# Reading one face of a CdiI immunity protein, one replacement at a time

The target is a CdiI immunity protein domain-containing protein from Xenorhabdus. Proteins of this family protect bacteria from toxins delivered by contact with neighboring cells.

The surface covered by the binder is mostly helical. At one end, the target's Y11, N12, G15 and A16 form a patch with an aromatic ring, a polar side chain and two very small residues. W17 offers a broad aromatic surface, and D20 and E24 add negative charge beside A21 and F23. V38 gives a small greasy contact at another edge.

The binder is a 70-residue minibinder that meets this surface largely with its β-strands. In the starting design, F17 lay against the Y11–A16 patch, while L50 and V68 covered W17. R54 paired with D20 and R66 with E24, each in a salt bridge. R9 hydrogen-bonded to the backbone of the target's G15, and the backbone of the binder's own G15 hydrogen-bonded to N12. A49, V52 and A63 filled in with small contacts.

All structures and outcomes here were computed; nobody made these proteins or measured their binding.

Target sequence: MIFREKYNNLYNFFGAWFPDADFEELTDEEIVISFKKVTSNAVINETLDEISLLVKDGSFPLDEIIDSTNIYFEDKADCINWLVDIQNYLRS

Starting binder sequence: MKYPGITVRIASRDGGFTDKPISDEKNPITVDEAKAFMEDFLKNNPDVALAVLRVIEDGVYRAEARKVRN

## Trial 1: F17H and V52F

This trial combined two strand replacements, F17H and V52F. The binder was predicted to end up binding far worse, so the starting design remained the current lead.

F17 had packed on the target's Y11, N12, G15 and A16, and V52 on D20. With both changed, the model could not place the binder reliably, so there are no new contacts to interpret. Histidine is more polar than phenylalanine and may suit the patch less well, but the larger ring at position 52 could equally be to blame. The pair cannot be separated.

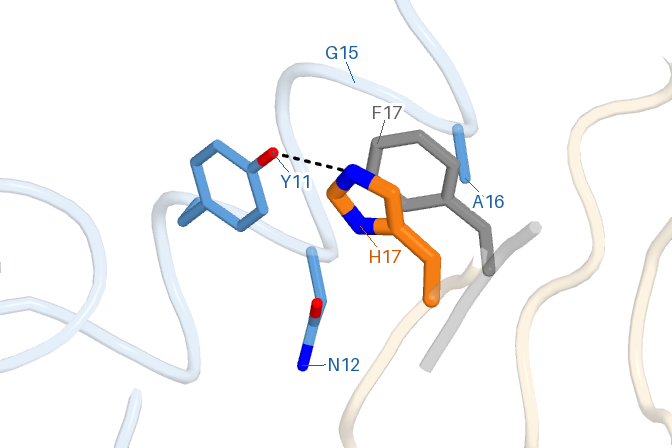
Close-up of F17H, with the old side chain in gray, the new one in orange and the target's Y11, N12, G15 and A16 in blue. Only one of the repeated predictions is pictured each time, with dashes for its possible hydrogen bonds; the discussion ignores those that don't recur across predictions.

## Trial 2: G16P

Here the binder's G16, on strand 2, became proline. Against the target, the G16P form was predicted to perform better than the running best, and it became the current lead.

Position 16 itself hardly changed its relationship to the target, with only a marginal contact to N12 before and after. The difference appeared nearby: the binder's D14, in a loop, now packed on the target's S40 and hydrogen-bonded to both its side chain and its backbone. Proline is more rigid than glycine, so it may have helped hold the neighboring loop in a useful shape.

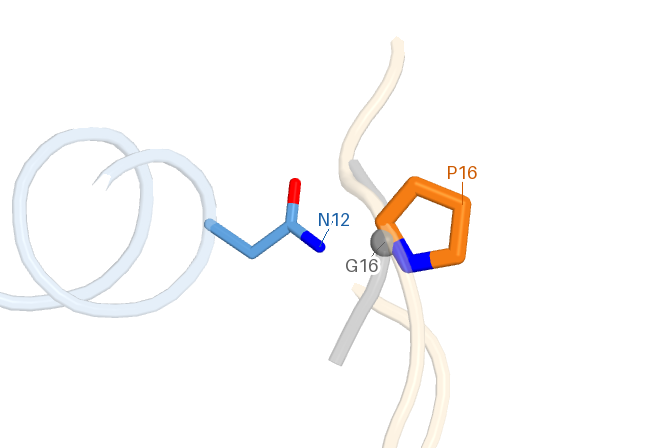
Close-up of G16P beside the target's N12.

## Trial 3: V68L

The replacement was V68L, on strand 4. Predicted affinity class for V68L: compromised. The current lead was unchanged.

V68 had packed on the target's W17. L68 kept that contact and added one to S34, but L50 on the neighboring strand lost its packing on A16. The likely lesson is one of size: the longer leucine gained a little surface locally and may have disturbed a contact next door.

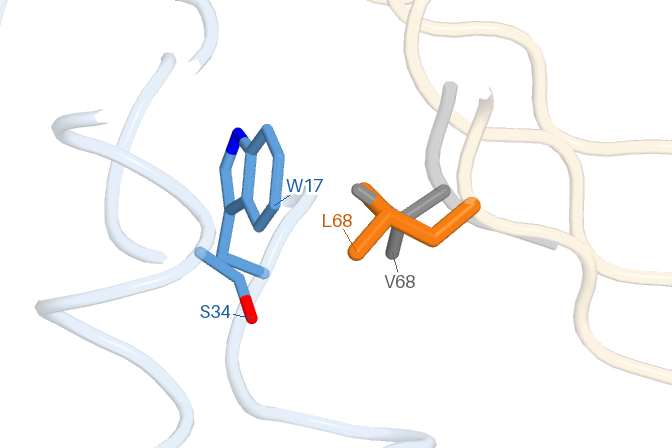
Close-up of V68L with the target's W17 and S34.

## Trial 4: A34G and A51I

Two replacements came together, A34G on helix 1 and A51I on strand 3. Upon this double change, the complex with the target was predicted to form more readily, and both replacements were carried forward in the new current lead.

Neither position had a lasting contact with the target, before or after. The interface therefore doesn't explain the gain. An effect on the binder's own fold is possible, but nothing here shows it, or says which replacement mattered.

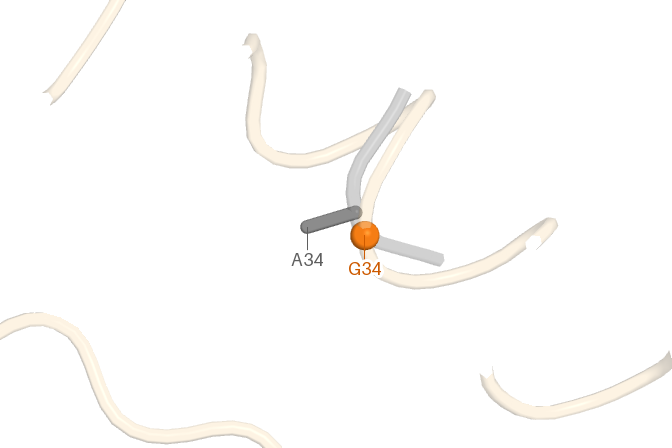
Close-up of A34G, where no target residue is close enough to be drawn.

## Trial 5: F17N and R54K

This trial paired F17N on strand 2 with R54K on strand 3. For binding to the target, the pair was predicted to be very harmful, and the current lead stayed in place.

F17 had been packing on Y11, N12, G15 and A16, while R54 held its salt bridge with the target's D20. The modelled complex lost its reliable placement, leaving the fate of both contacts unknown. Asparagine is smaller and more polar than phenylalanine, so a loss of greasy packing is a reasonable suspicion. Lysine keeps the positive charge of arginine, but its own effect was not isolated.

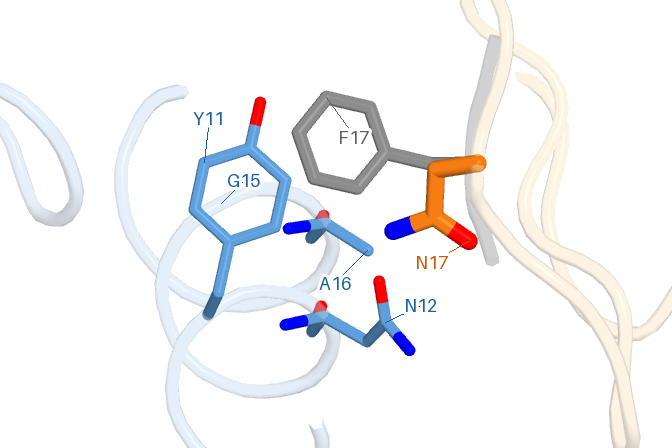
Close-up of F17N, laid onto the earlier design's pose, with the target's Y11, N12, G15 and A16.

## Trial 6: A11V

In this trial A11, on strand 1, became valine. Binding to the target was examined for the A11V variant, and the predicted result was a loss relative to the running best. The current lead did not change.

A11 had only grazed the target's A16, whereas V11 packed on it properly. Yet other contacts disappeared: D14 no longer packed on S40, L50 no longer packed on A16, and R66 lost its hydrogen bond to the backbone of W17. The added bulk probably cost more around it than it gained.

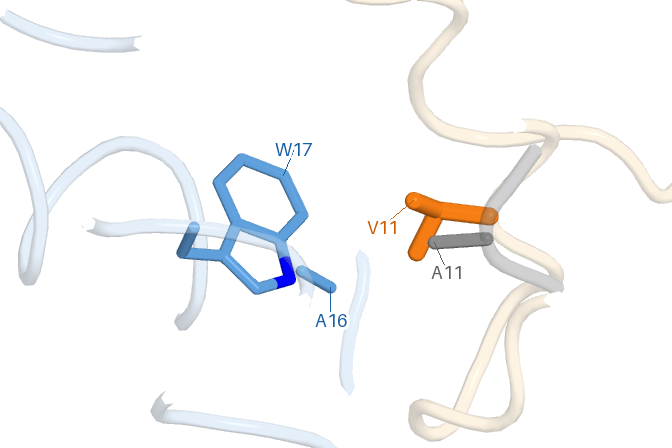
Close-up of A11V with the target's A16 and W17.

## Trial 7: L50F and A65M

L50F on strand 3 was combined with A65M on strand 4. With both in place, the binder was expected to end up binding far worse, and the current lead was kept.

L50 had packed on the target's A16 and W17, while A65 had made slight contact with F23. No dependable arrangement emerged for the new pair. Both replacements put larger side chains at the interface, so crowding is plausible, but the trial cannot say which one was responsible.

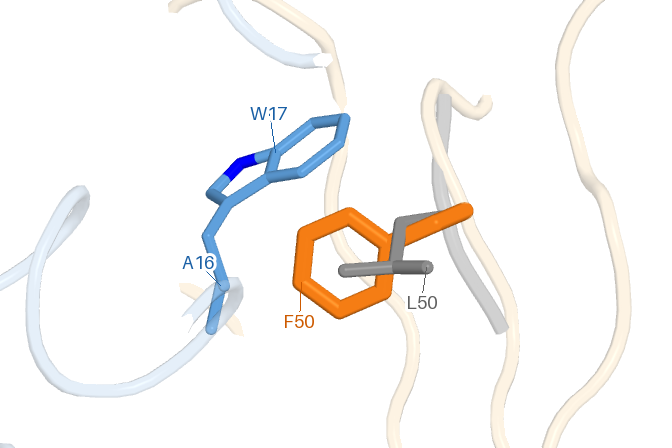
Close-up of L50F, laid onto the earlier design's pose, with the target's A16 and W17.

## Trial 8: R13I

The binder's R13, in a loop, was replaced by isoleucine. Against the target, the R13I form was predicted to perform better than the running best, and it became the current lead.

R13 had packed on the target's V38 and hydrogen-bonded to its backbone. I13 gave up that hydrogen bond and kept only a light touch on V38, so the contact list alone would not suggest a gain. One possible reason is that an uncharged, greasy side chain is more at ease beside valine than a charged one.

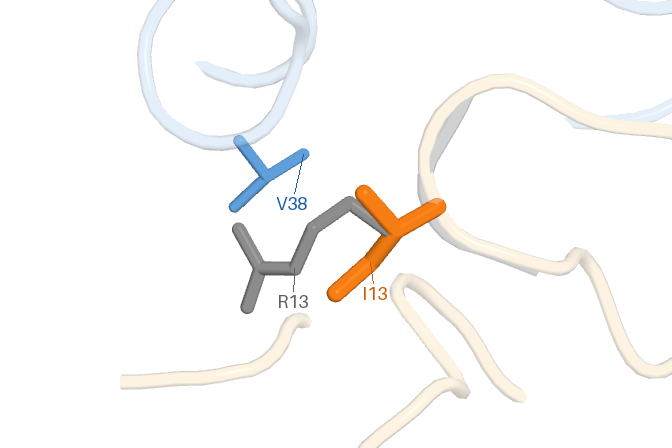
Close-up of R13I with the target's V38.

## Trial 9: I56K

This replacement, I56K, fell on strand 3. Predicted affinity class for I56K: essentially unaltered. It was not carried forward.

Neither isoleucine nor lysine had a stable contact with the target. That fits the outcome: a swap from greasy to charged had little to act on at the interface.

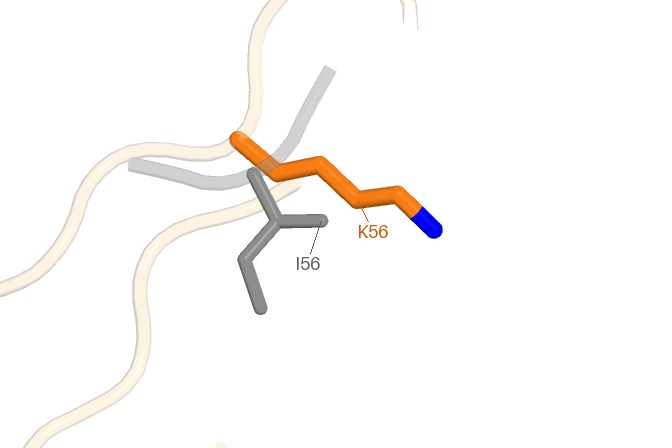
Close-up of I56K, where no target residue is close enough to be drawn.

## Trial 10: R54L

R54, on strand 3, became leucine. Upon R54L, the complex with the target was predicted to form less readily, and the current lead stood.

The arginine's salt bridge with the target's D20 was replaced by a faint contact, and R66 also lost its packing on A21. Leucine has no charge with which to answer D20, which probably accounts for at least part of the loss.

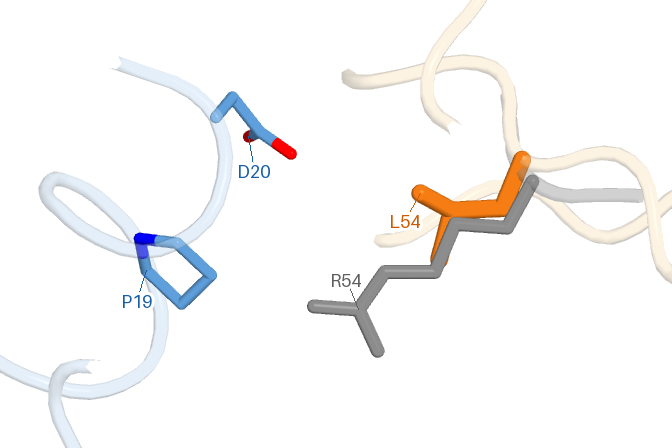
Close-up of R54L with the target's P19 and D20.

## Trial 11: A11R

Position 11 on strand 1 came up again, this time as A11R. For binding to the target, the replacement was predicted to be severely harmful, leaving the current lead as it was.

Where A11 had lightly touched A16, R11 packed on both A16 and W17. Meanwhile R66 lost its hydrogen bond to the backbone of W17 and its packing on A21. As with valine, a larger side chain made more contact of its own while established contacts vanished, which suggests that space is tight here.

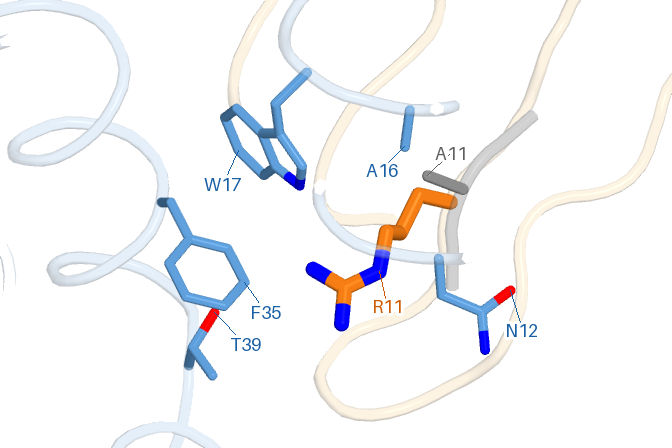
Close-up of A11R with the target's N12, A16, W17, F35 and T39.

## Trial 12: R54E

R54 was tested once more, now as glutamate. Binding to the target was examined for the R54E variant, and the predicted result was a large loss relative to the running best. The current lead was retained.

The salt bridge between R54 and the target's D20 depends on opposite charges. Glutamate puts a negative charge where the positive one had been, so repulsion from D20 is the likely problem. The model gave no trustworthy new placement to describe.

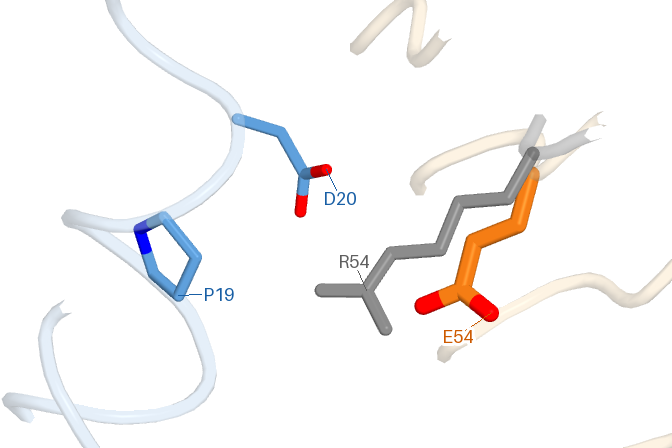
Close-up of R54E, laid onto the earlier design's pose, with the target's P19 and D20.

## Trial 13: A49G

A49, on strand 3, became glycine. With A49G, the binder was predicted to end up binding about as well as before, and the current lead was not replaced.

A49 had packed on the target's V38. G49 left only slight contacts with V38 and W17, and R66 lost its packing on A21. Alanine's side chain is a single methyl group, so there may have been little to lose by removing it.

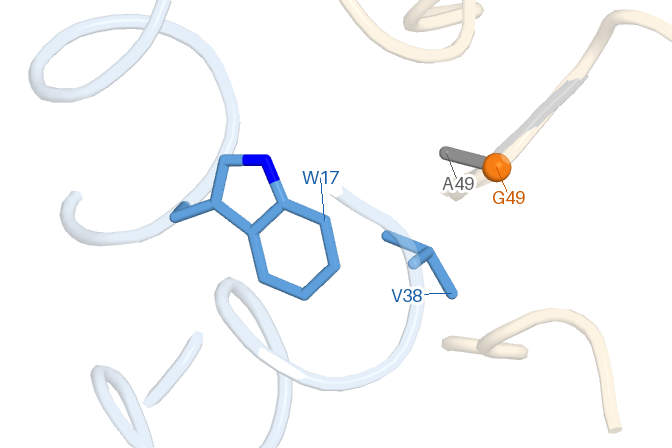
Close-up of A49G with the target's W17 and V38.

## Trial 14: V68K and R69Y

This trial joined V68K on strand 4 to R69Y in the loop that follows. Against the target, the double variant was predicted to perform far worse than the running best, and the current lead held.

On paper, the new contacts look attractive. K68 still packed on W17, reached S34 and formed a salt bridge with the target's E24, while Y69 packed on V38, which R69 had only brushed. The one listed loss was L50's packing on A16. These contacts don't account for so large a drop, and the two replacements were not tested apart.

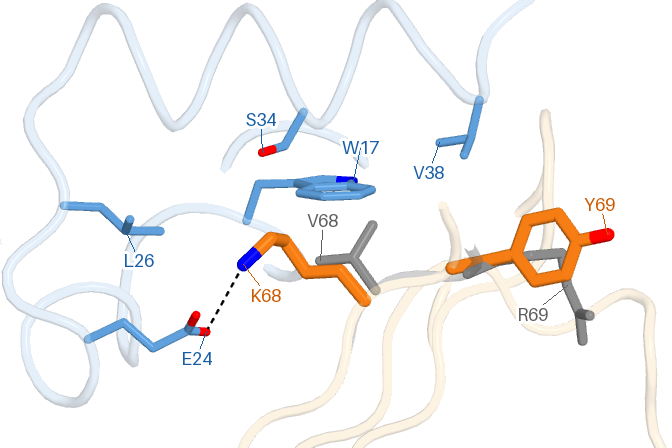
Close-up of V68K and R69Y with the target's W17, E24, L26, S34 and V38.

## Trial 15: Y61P

Y61, on strand 4, was replaced by proline. Predicted affinity class for Y61P: about the same. The current lead was kept.

Y61 had made only glancing contacts with the target's P19, D20 and N70, and P61 made no lasting ones. The tyrosine was apparently contributing little, which would explain why its removal mattered so little.

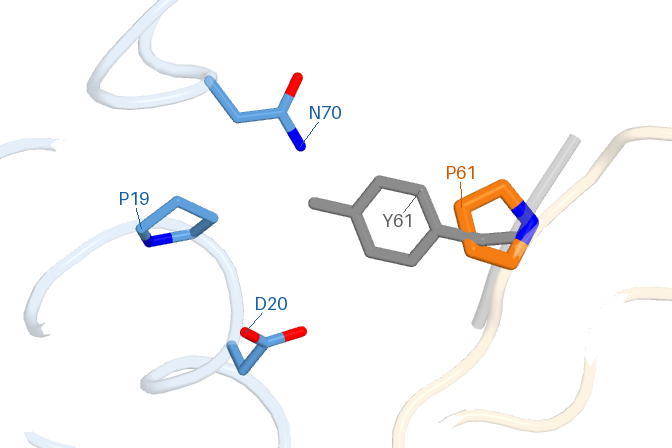
Close-up of Y61P with the target's P19, D20 and N70.

## Trial 16: Y61R

The same tyrosine was next replaced by arginine. Upon Y61R, the complex with the target was predicted to form far less readily, so the current lead was again unchanged.

The slight contacts with P19, D20 and N70 were gone, and the whole binder sat differently on the target. Since proline lost those contacts too without much penalty, their absence cannot be the whole story. The contacts leave the cause of the shift open.

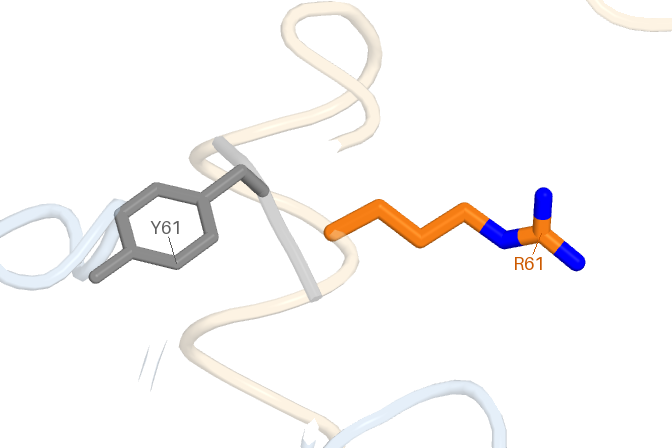
Close-up of Y61R, with the old binder laid onto the new pose and no target residue close enough to be drawn.

## The overall best design

The best design was the one reached in trial 8, carrying R13I, G16P, A34G and A51I. It was predicted to bind far better than the starting design, and its modelled interface was a confident one. The original network was still present, joined by D14's contacts with the target's S40 and V43.

Final binder sequence: MKYPGITVRIASIDGPFTDKPISDEKNPITVDEGKAFMEDFLKNNPDVALIVLRVIEDGVYRAEARKVRN

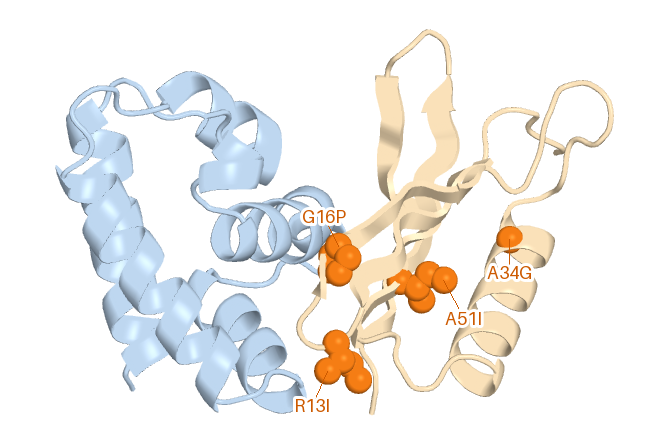
The whole final complex, with the target in pale blue, the binder in pale orange and the side chains that differ from the start as orange spheres.

## What this target wants from a binder

The predictions favor a binder that matches greasy surface with greasy side chains of the right size, and acidic residues with arginine. F17 covers the Y11–A16 patch, and an aromatic, nonpolar side chain seems to suit it. Both polar substitutes fared badly, though each came with a second replacement. L50 and V68 cover W17. At position 68, valine was preferred to leucine; lysine did poorly only in company with R69Y, and phenylalanine at 50 only in company with A65M.

Charge matters most clearly at position 54, opposite D20. Arginine was favored over neutral leucine and strongly over negative glutamate, while lysine remains untested on its own. R66 reaches E24 and the backbone of W17, and its contacts often thinned in variants that fared worse. One of them also thinned in A49G, however, which held level, so a single lost contact is not a verdict.

Small residues deserve respect. Position 11 favored alanine over both valine and arginine, even though the larger side chains touched more of the target. Position 49 tolerated glycine. Near V38, isoleucine at position 13 was preferred to arginine, and proline at 16 accompanied useful contacts from D14 to S40.

The edges need care too. Position 56 accepted lysine, and position 61 accepted proline but not arginine. What the predictions advise against is extra bulk in tight places, negative charge facing D20, and judging a replacement only by the new contacts it makes.